# Fitting a nanobody to a bacterial heavy metal transporter

How does a protein grip a surface that mixes charged side chains, small greasy patches and exposed backbone? This site on a bacterial heavy metal transporter offers an acidic helix end, proline-bearing loops and a strand edge. Covering them displaces water, so buried polar groups need new partners.

The target sequence: MEKKTYSVPAISCGHCVRAIVNELEDLPGVGQITGDADGKTVTVSFEAPATPDLIQSKLAEIGYPAAALS

The starting nanobody: QVQLQESGGGLVQAGGSLRLSCAASGRTDSINAMGWFRKAPGKEREFVAAISWRTGIEYYADSVKGRFAFSRDNAKNTVYLQMNSLKPEDTAVYYCVAWVARDRHDYSHKYENYWGQGTQVTVSS

Every structure and binding outcome here comes from computation, not experiment. Residues are numbered sequentially along each chain, without an antibody numbering scheme. Each mutant is built from and compared with the parent, the best design so far, and all swaps are in the nanobody.

## 1. D106->S/H109->R

In CDR3, D106 forms a salt bridge with target R18. H109 touches target V21 and N22 and hydrogen-bonds to E25 and the I33 backbone. Predicted affinity turns out about unchanged, so the parent stays.

R109 gains a salt bridge with E25 and a hydrogen bond to N22, but the R18 bridge goes, as does binder S108's hydrogen bond to target T34. Gains and losses may cancel.

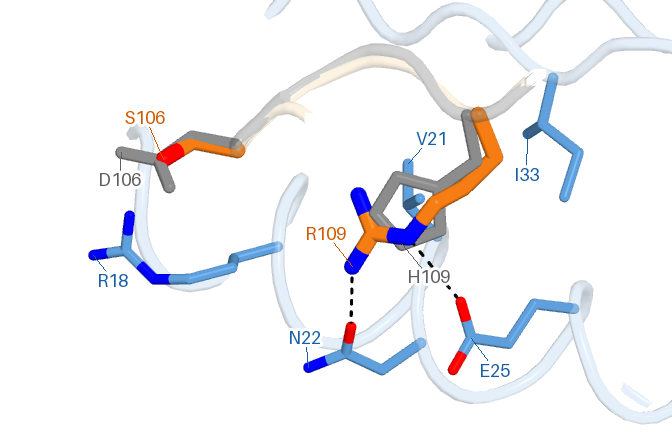
D106->S/H109->R near target R18, N22 and E25, with old side chains gray, new ones orange and target residues blue. Throughout, dashed lines are the polar contacts of just the one model drawn; the text follows the consensus of the predictions, so the two can differ.

## 2. Y107->G

Y107 in CDR3 rests against target G14 and V17 and pairs its backbone with G35. This mutant's affinity is estimated to be lower than the parent's.

No reliable bound structure emerges. Glycine probably sacrifices packing and loosens the loop.

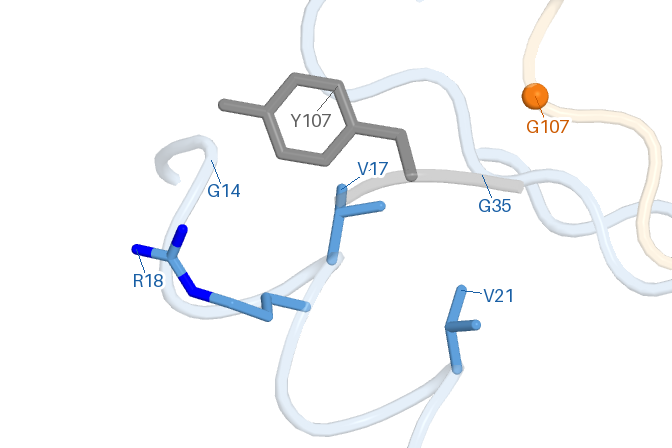
Y107->G overlaid on the parent's pose, near target G14, V17 and G35.

## 3. Y107->L

Leucine replaces the same ring over target G14 and V17. The predicted effect on binding is unfavorable.

The pose is uncertain, but the result suggests that greasiness alone cannot substitute for a flat ring.

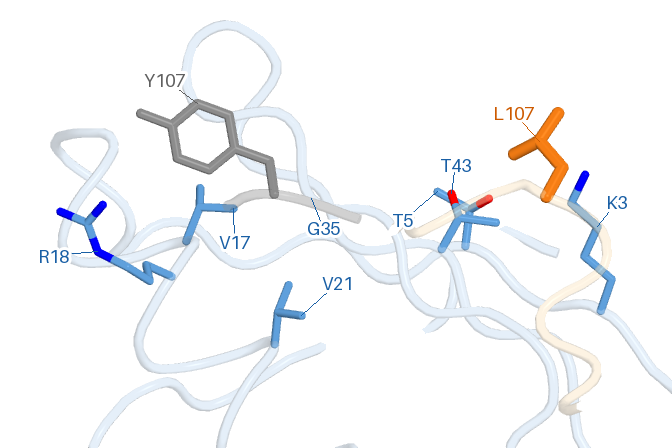
Y107->L overlaid on the parent's pose, near target V17, R18 and G35.

## 4. S52->D/Y107->G

S52 in CDR2 hydrogen-bonds to the backbone of target D26, while Y107 covers G14 and V17. The computation gives weaker binding.

The complex cannot be modelled with confidence. Aspartate might repel D26, but the glycine swap already hurts by itself.

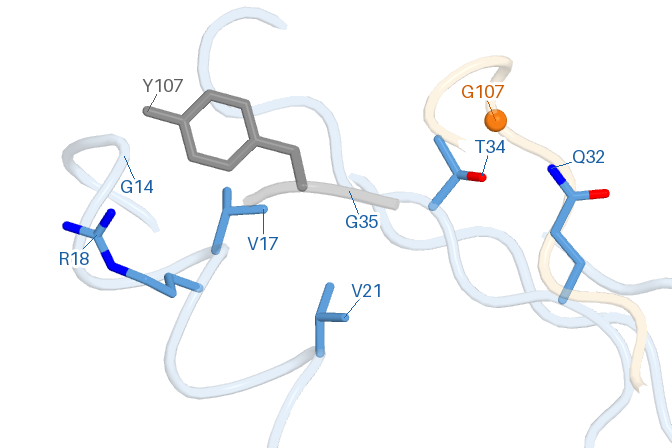
Y107->G from this pair, overlaid on the parent's pose near target G14, V17 and G35.

## 5. Y111->I

Y111 in CDR3 lies against target E25, V30 and G31, hydrogen-bonding to E25 and the G31 backbone. The predicted verdict is strongly beneficial, and this mutant becomes the parent.

I111 loses the E25 hydrogen bond but keeps the packing and backbone pairing, while binder H109 gains a backbone hydrogen bond to target Q32. A smaller hydrophobic side chain may let the loop settle against the strand.

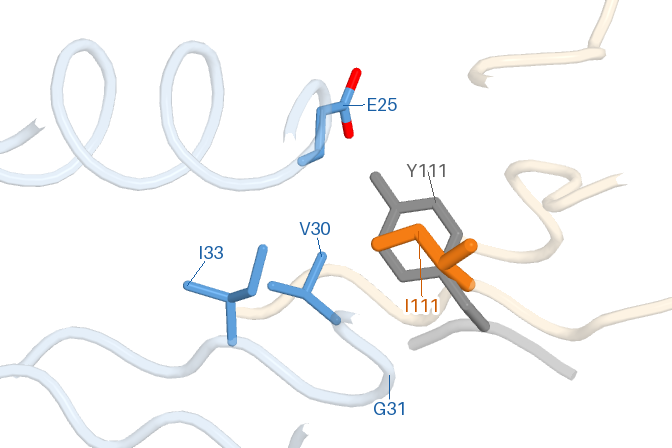
Y111->I beside target E25, V30 and G31.

## 6. D103->V/H109->R

D103 in CDR3 has no lasting target contact, whereas H109 meets target V21, N22, E25, Q32 and I33. Predicted affinity turns out higher, and both swaps carry forward.

V103 also stays clear of the target. R109 keeps the I33 backbone pairing, forms a salt bridge with E25 and hydrogen-bonds to N22, though its Q32 bond goes and binder S108 loses bonds to Q32 and T34. The charge pairing plausibly helps, but neither swap is tested alone.

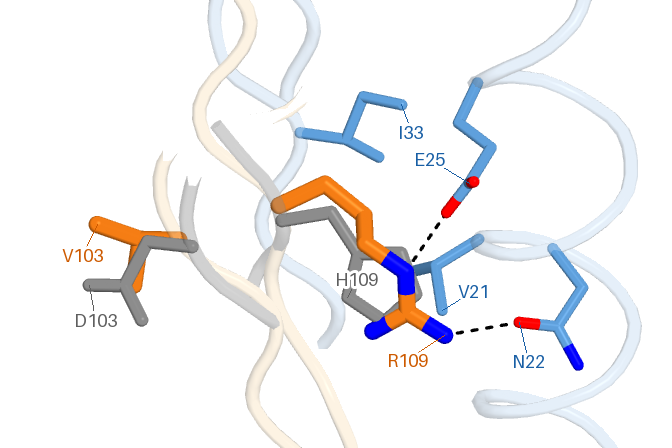
D103->V/H109->R with target V21, N22, E25 and I33.

## 7. A50->M

A50 in CDR2 sits against target P28. The mutant's estimated affinity falls far below the parent's.

M50 still touches P28 and some contacts appear elsewhere, but binder A33 leaves P28, and binder N32 and S52 lose their hydrogen bonds to the target backbone. The extra bulk seems to shift a snug fit.

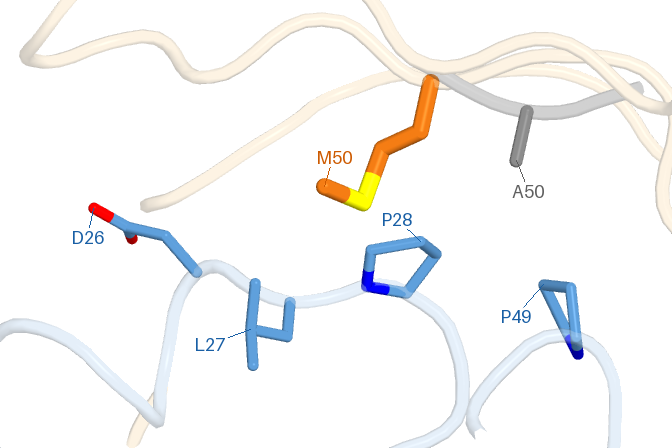
A50->M near target D26, L27, P28 and P49.

## 8. N32->D/R109->K

N32 in CDR1 hydrogen-bonds to the backbone of target E25, while R109 engages the E25 and N22 side chains. The predicted effect on binding is highly unfavorable.

With no trustworthy pose, the cause is open. Aspartate cannot donate asparagine's hydrogen bond and brings negative charge near E25, while lysine lacks arginine's broad bonding head. Either could matter.

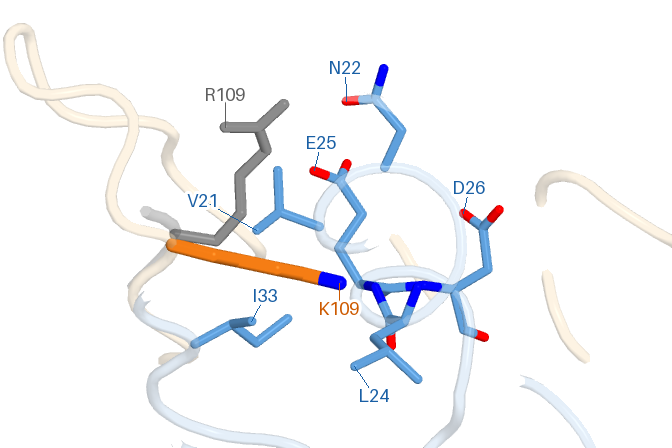
R109->K overlaid on the parent's pose, near target N22, E25 and I33.

## 9. Y107->H/K110->E

Y107 covers target G14 and V17, and K110 in CDR3 only grazes G31. Computed binding is essentially unaltered, so neither swap is kept.

H107 preserves the packing and G35 pairing and adds a hydrogen bond to the G14 backbone, while E110 stays peripheral. Another flat ring apparently serves where glycine and leucine do not.

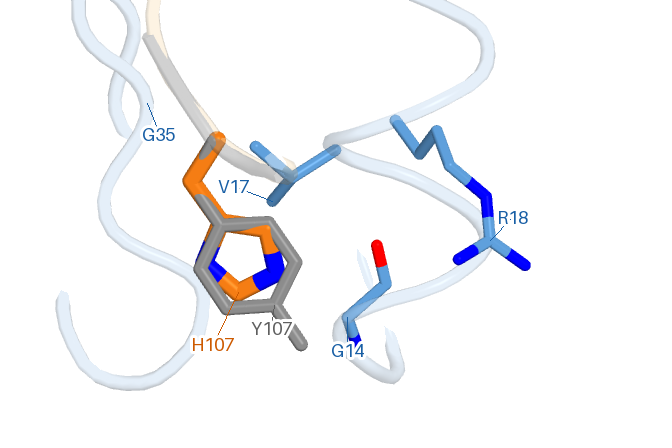
Y107->H beside target G14, V17 and G35.

## 10. D106->S

In the current parent, D106 only brushes target R18 and V21. The swap is predicted to be inconsequential and is left behind.

Serine makes the same faint contacts, suggesting that the charge contributes little here.

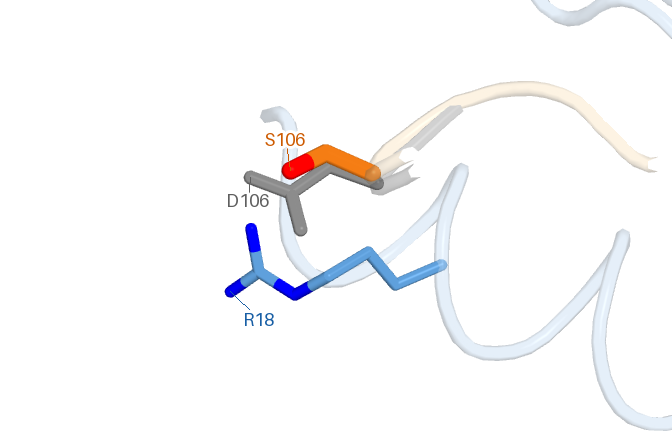
D106->S beside target R18.

## 11. R102->A/K110->E

R102 in CDR3 has no stable target partner, and K110 skims target G31. Modelled affinity comes out higher, making this the parent.

A102 makes no steady contact and E110 merely grazes G31 and Q32, so contacts do not explain the gain. K110->E also appeared in a neutral pair, and its own contribution remains unclear.

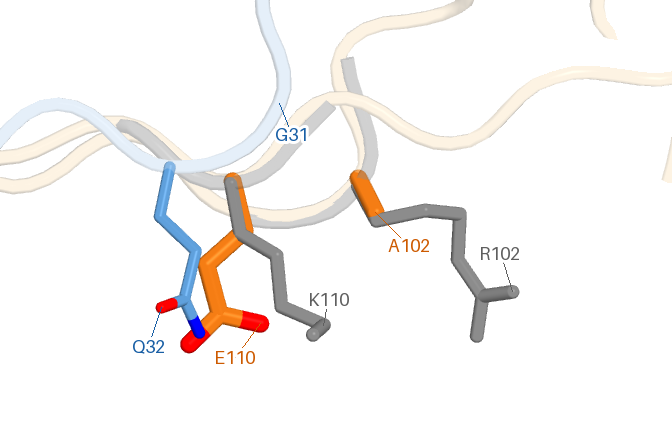
R102->A/K110->E with target G31 and Q32.

## 12. W53->R/A101->L

Neither W53 in CDR2 nor A101 in CDR3 touches the target consistently. Affinity is estimated to exceed the parent's, and both swaps are kept.

L101 just reaches target E25, and R53 finds no steady partner. Longer-range attraction to the acidic helix is possible, but the contacts offer little explanation.

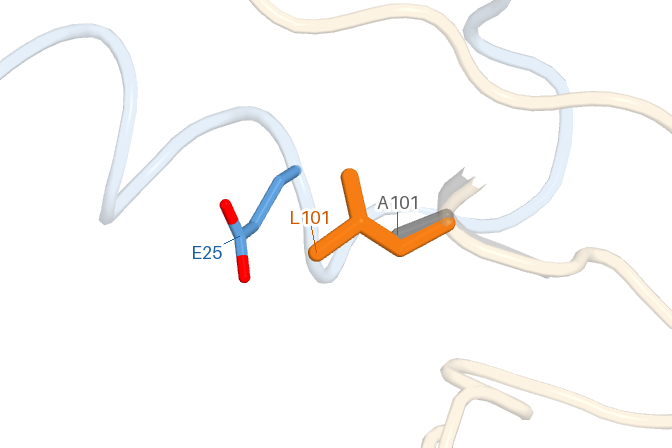
A101->L beside target E25.

## 13. R104->S/R109->W

R104 in CDR3 lightly touches target N22 and E25, both of which R109 bonds to directly. The modelled effect on binding is severely unfavorable.

S104 loses contact. W109 lies against target V17, V21 and I33 but lacks the N22 and E25 bonds, and binder S52 releases the D26 backbone. Removing two positive charges near E25 probably costs more than the ring repays.

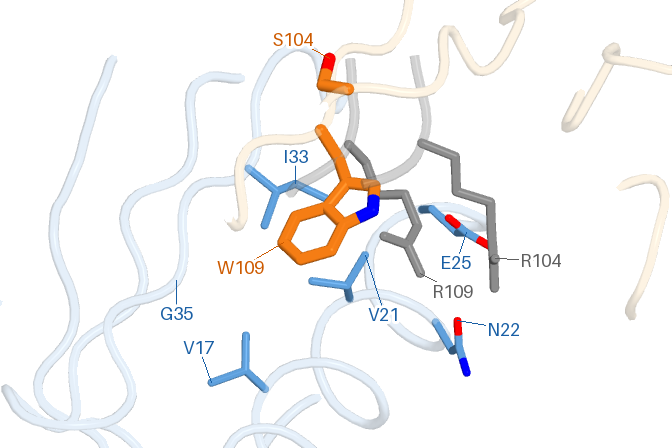
R104->S/R109->W with target V17, V21, N22, E25 and I33.

## 14. L101->F/R104->Y

L101 grazes target E25, and R104 grazes N22 and E25. The computation gives much weaker binding.

F101 presses on E25, while Y104 remains marginal. Binder A33 loses target P28, S52 trades the D26 backbone for its side chain, and R54 switches a salt bridge from E23 to E25. The rings may displace the neighboring loops, and losing R104's charge could also hurt.

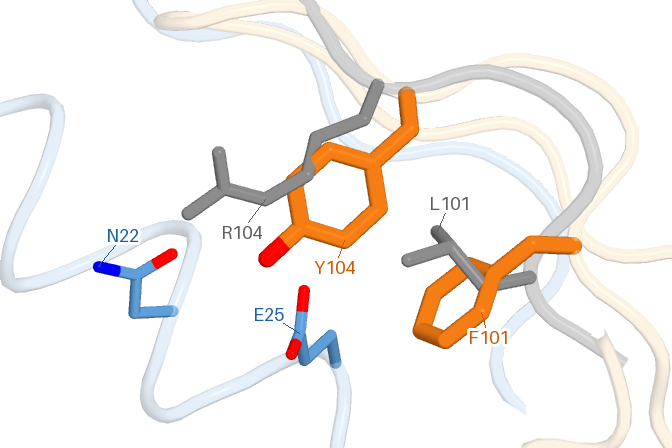
L101->F/R104->Y beside target N22 and E25.

## 15. S52->K/W99->Q

S52 bonds to the backbone of target D26, and W99 in CDR3 spans target P28, G29 and P49. The predicted verdict is strongly detrimental.

No dependable pose is found. Glutamine probably cannot replace a broad ring against prolines, and lysine may crowd serine's spot, but the effects cannot be separated.

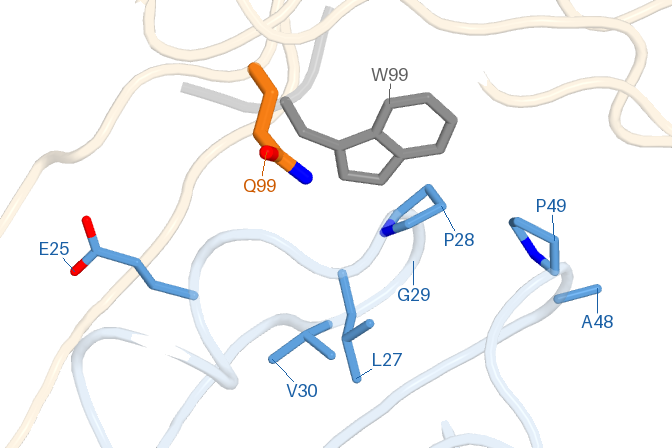
W99->Q with target P28, G29 and P49.

## 16. S108->H

S108 in CDR3 leans on target T34. Predicted affinity turns out about the same, and the parent stands.

H108 hydrogen-bonds to T34 and the I33 backbone, and binder D106 regains its bridge to target R18. These bonds may only repay the cost of shedding water.

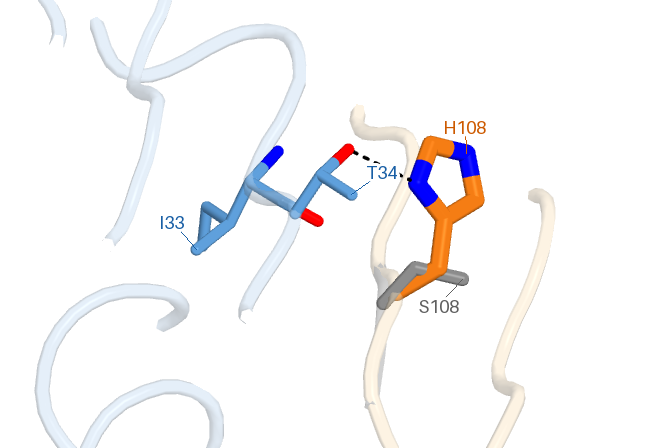
S108->H beside target I33 and T34.

## 17. W99->I/I111->D

W99 covers target P28, G29 and P49, while I111 rests on V30 and G31. Estimated affinity is far lower than the parent's.

The binding geometry is unresolved. Isoleucine offers the prolines less surface, and aspartate puts charge where a hydrophobic side chain sat, so either may be responsible.

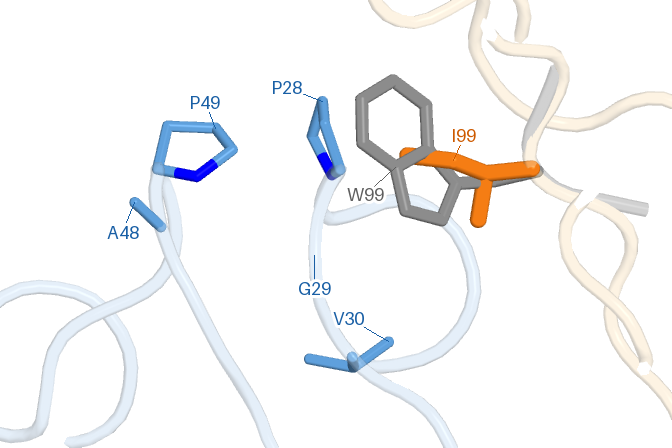
W99->I overlaid on the parent's pose, near target P28, G29 and P49.

## What this target wants

The best design is mutant 12, which carries W53->R/A101->L/R102->A/D103->V/H109->R/K110->E/Y111->I. It has a confidently modelled interface and is predicted to bind far better than the starting nanobody.

Its sequence: QVQLQESGGGLVQAGGSLRLSCAASGRTDSINAMGWFRKAPGKEREFVAAISRRTGIEYYADSVKGRFAFSRDNAKNTVYLQMNSLKPEDTAVYYCVAWVLAVRHDYSREIENYWGQGTQVTVSS

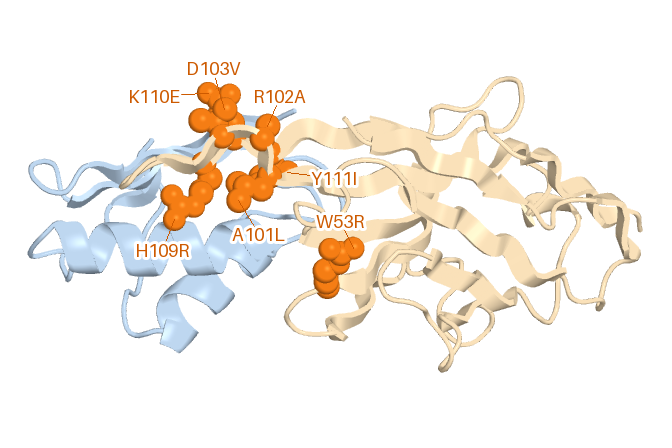
The final complex, with the target pale blue, the binder pale orange and side chains that differ from the start as orange spheres.

The predictions favor a CDR3 whose backbone pairs with the target strand, joining binder positions 107, 109 and 111 to G35, I33 and G31. The preferred side chains are a flat ring at 107, arginine at 109 facing target N22 and E25, and a compact hydrophobe at 111, where isoleucine gives the clearest single gain.

Around target P28 and P49, the favored designs keep binder W99, F47 and Y59 aromatic and A33 and A50 small. Neutral, polar N32 and S52 bond to the target backbone, while binder R54 pairs with target E23 and D26.

The predictions argue against bulk at binder position 50 and against glycine or leucine at 107. Paired swaps add more tentative warnings about acids at 32 or 111, charge at 52, aromatic rings at 101 and 104, and replacing W99, R104 or R109. Extra contacts alone do not guarantee better predicted binding, especially when existing backbone hydrogen bonds are lost along the way.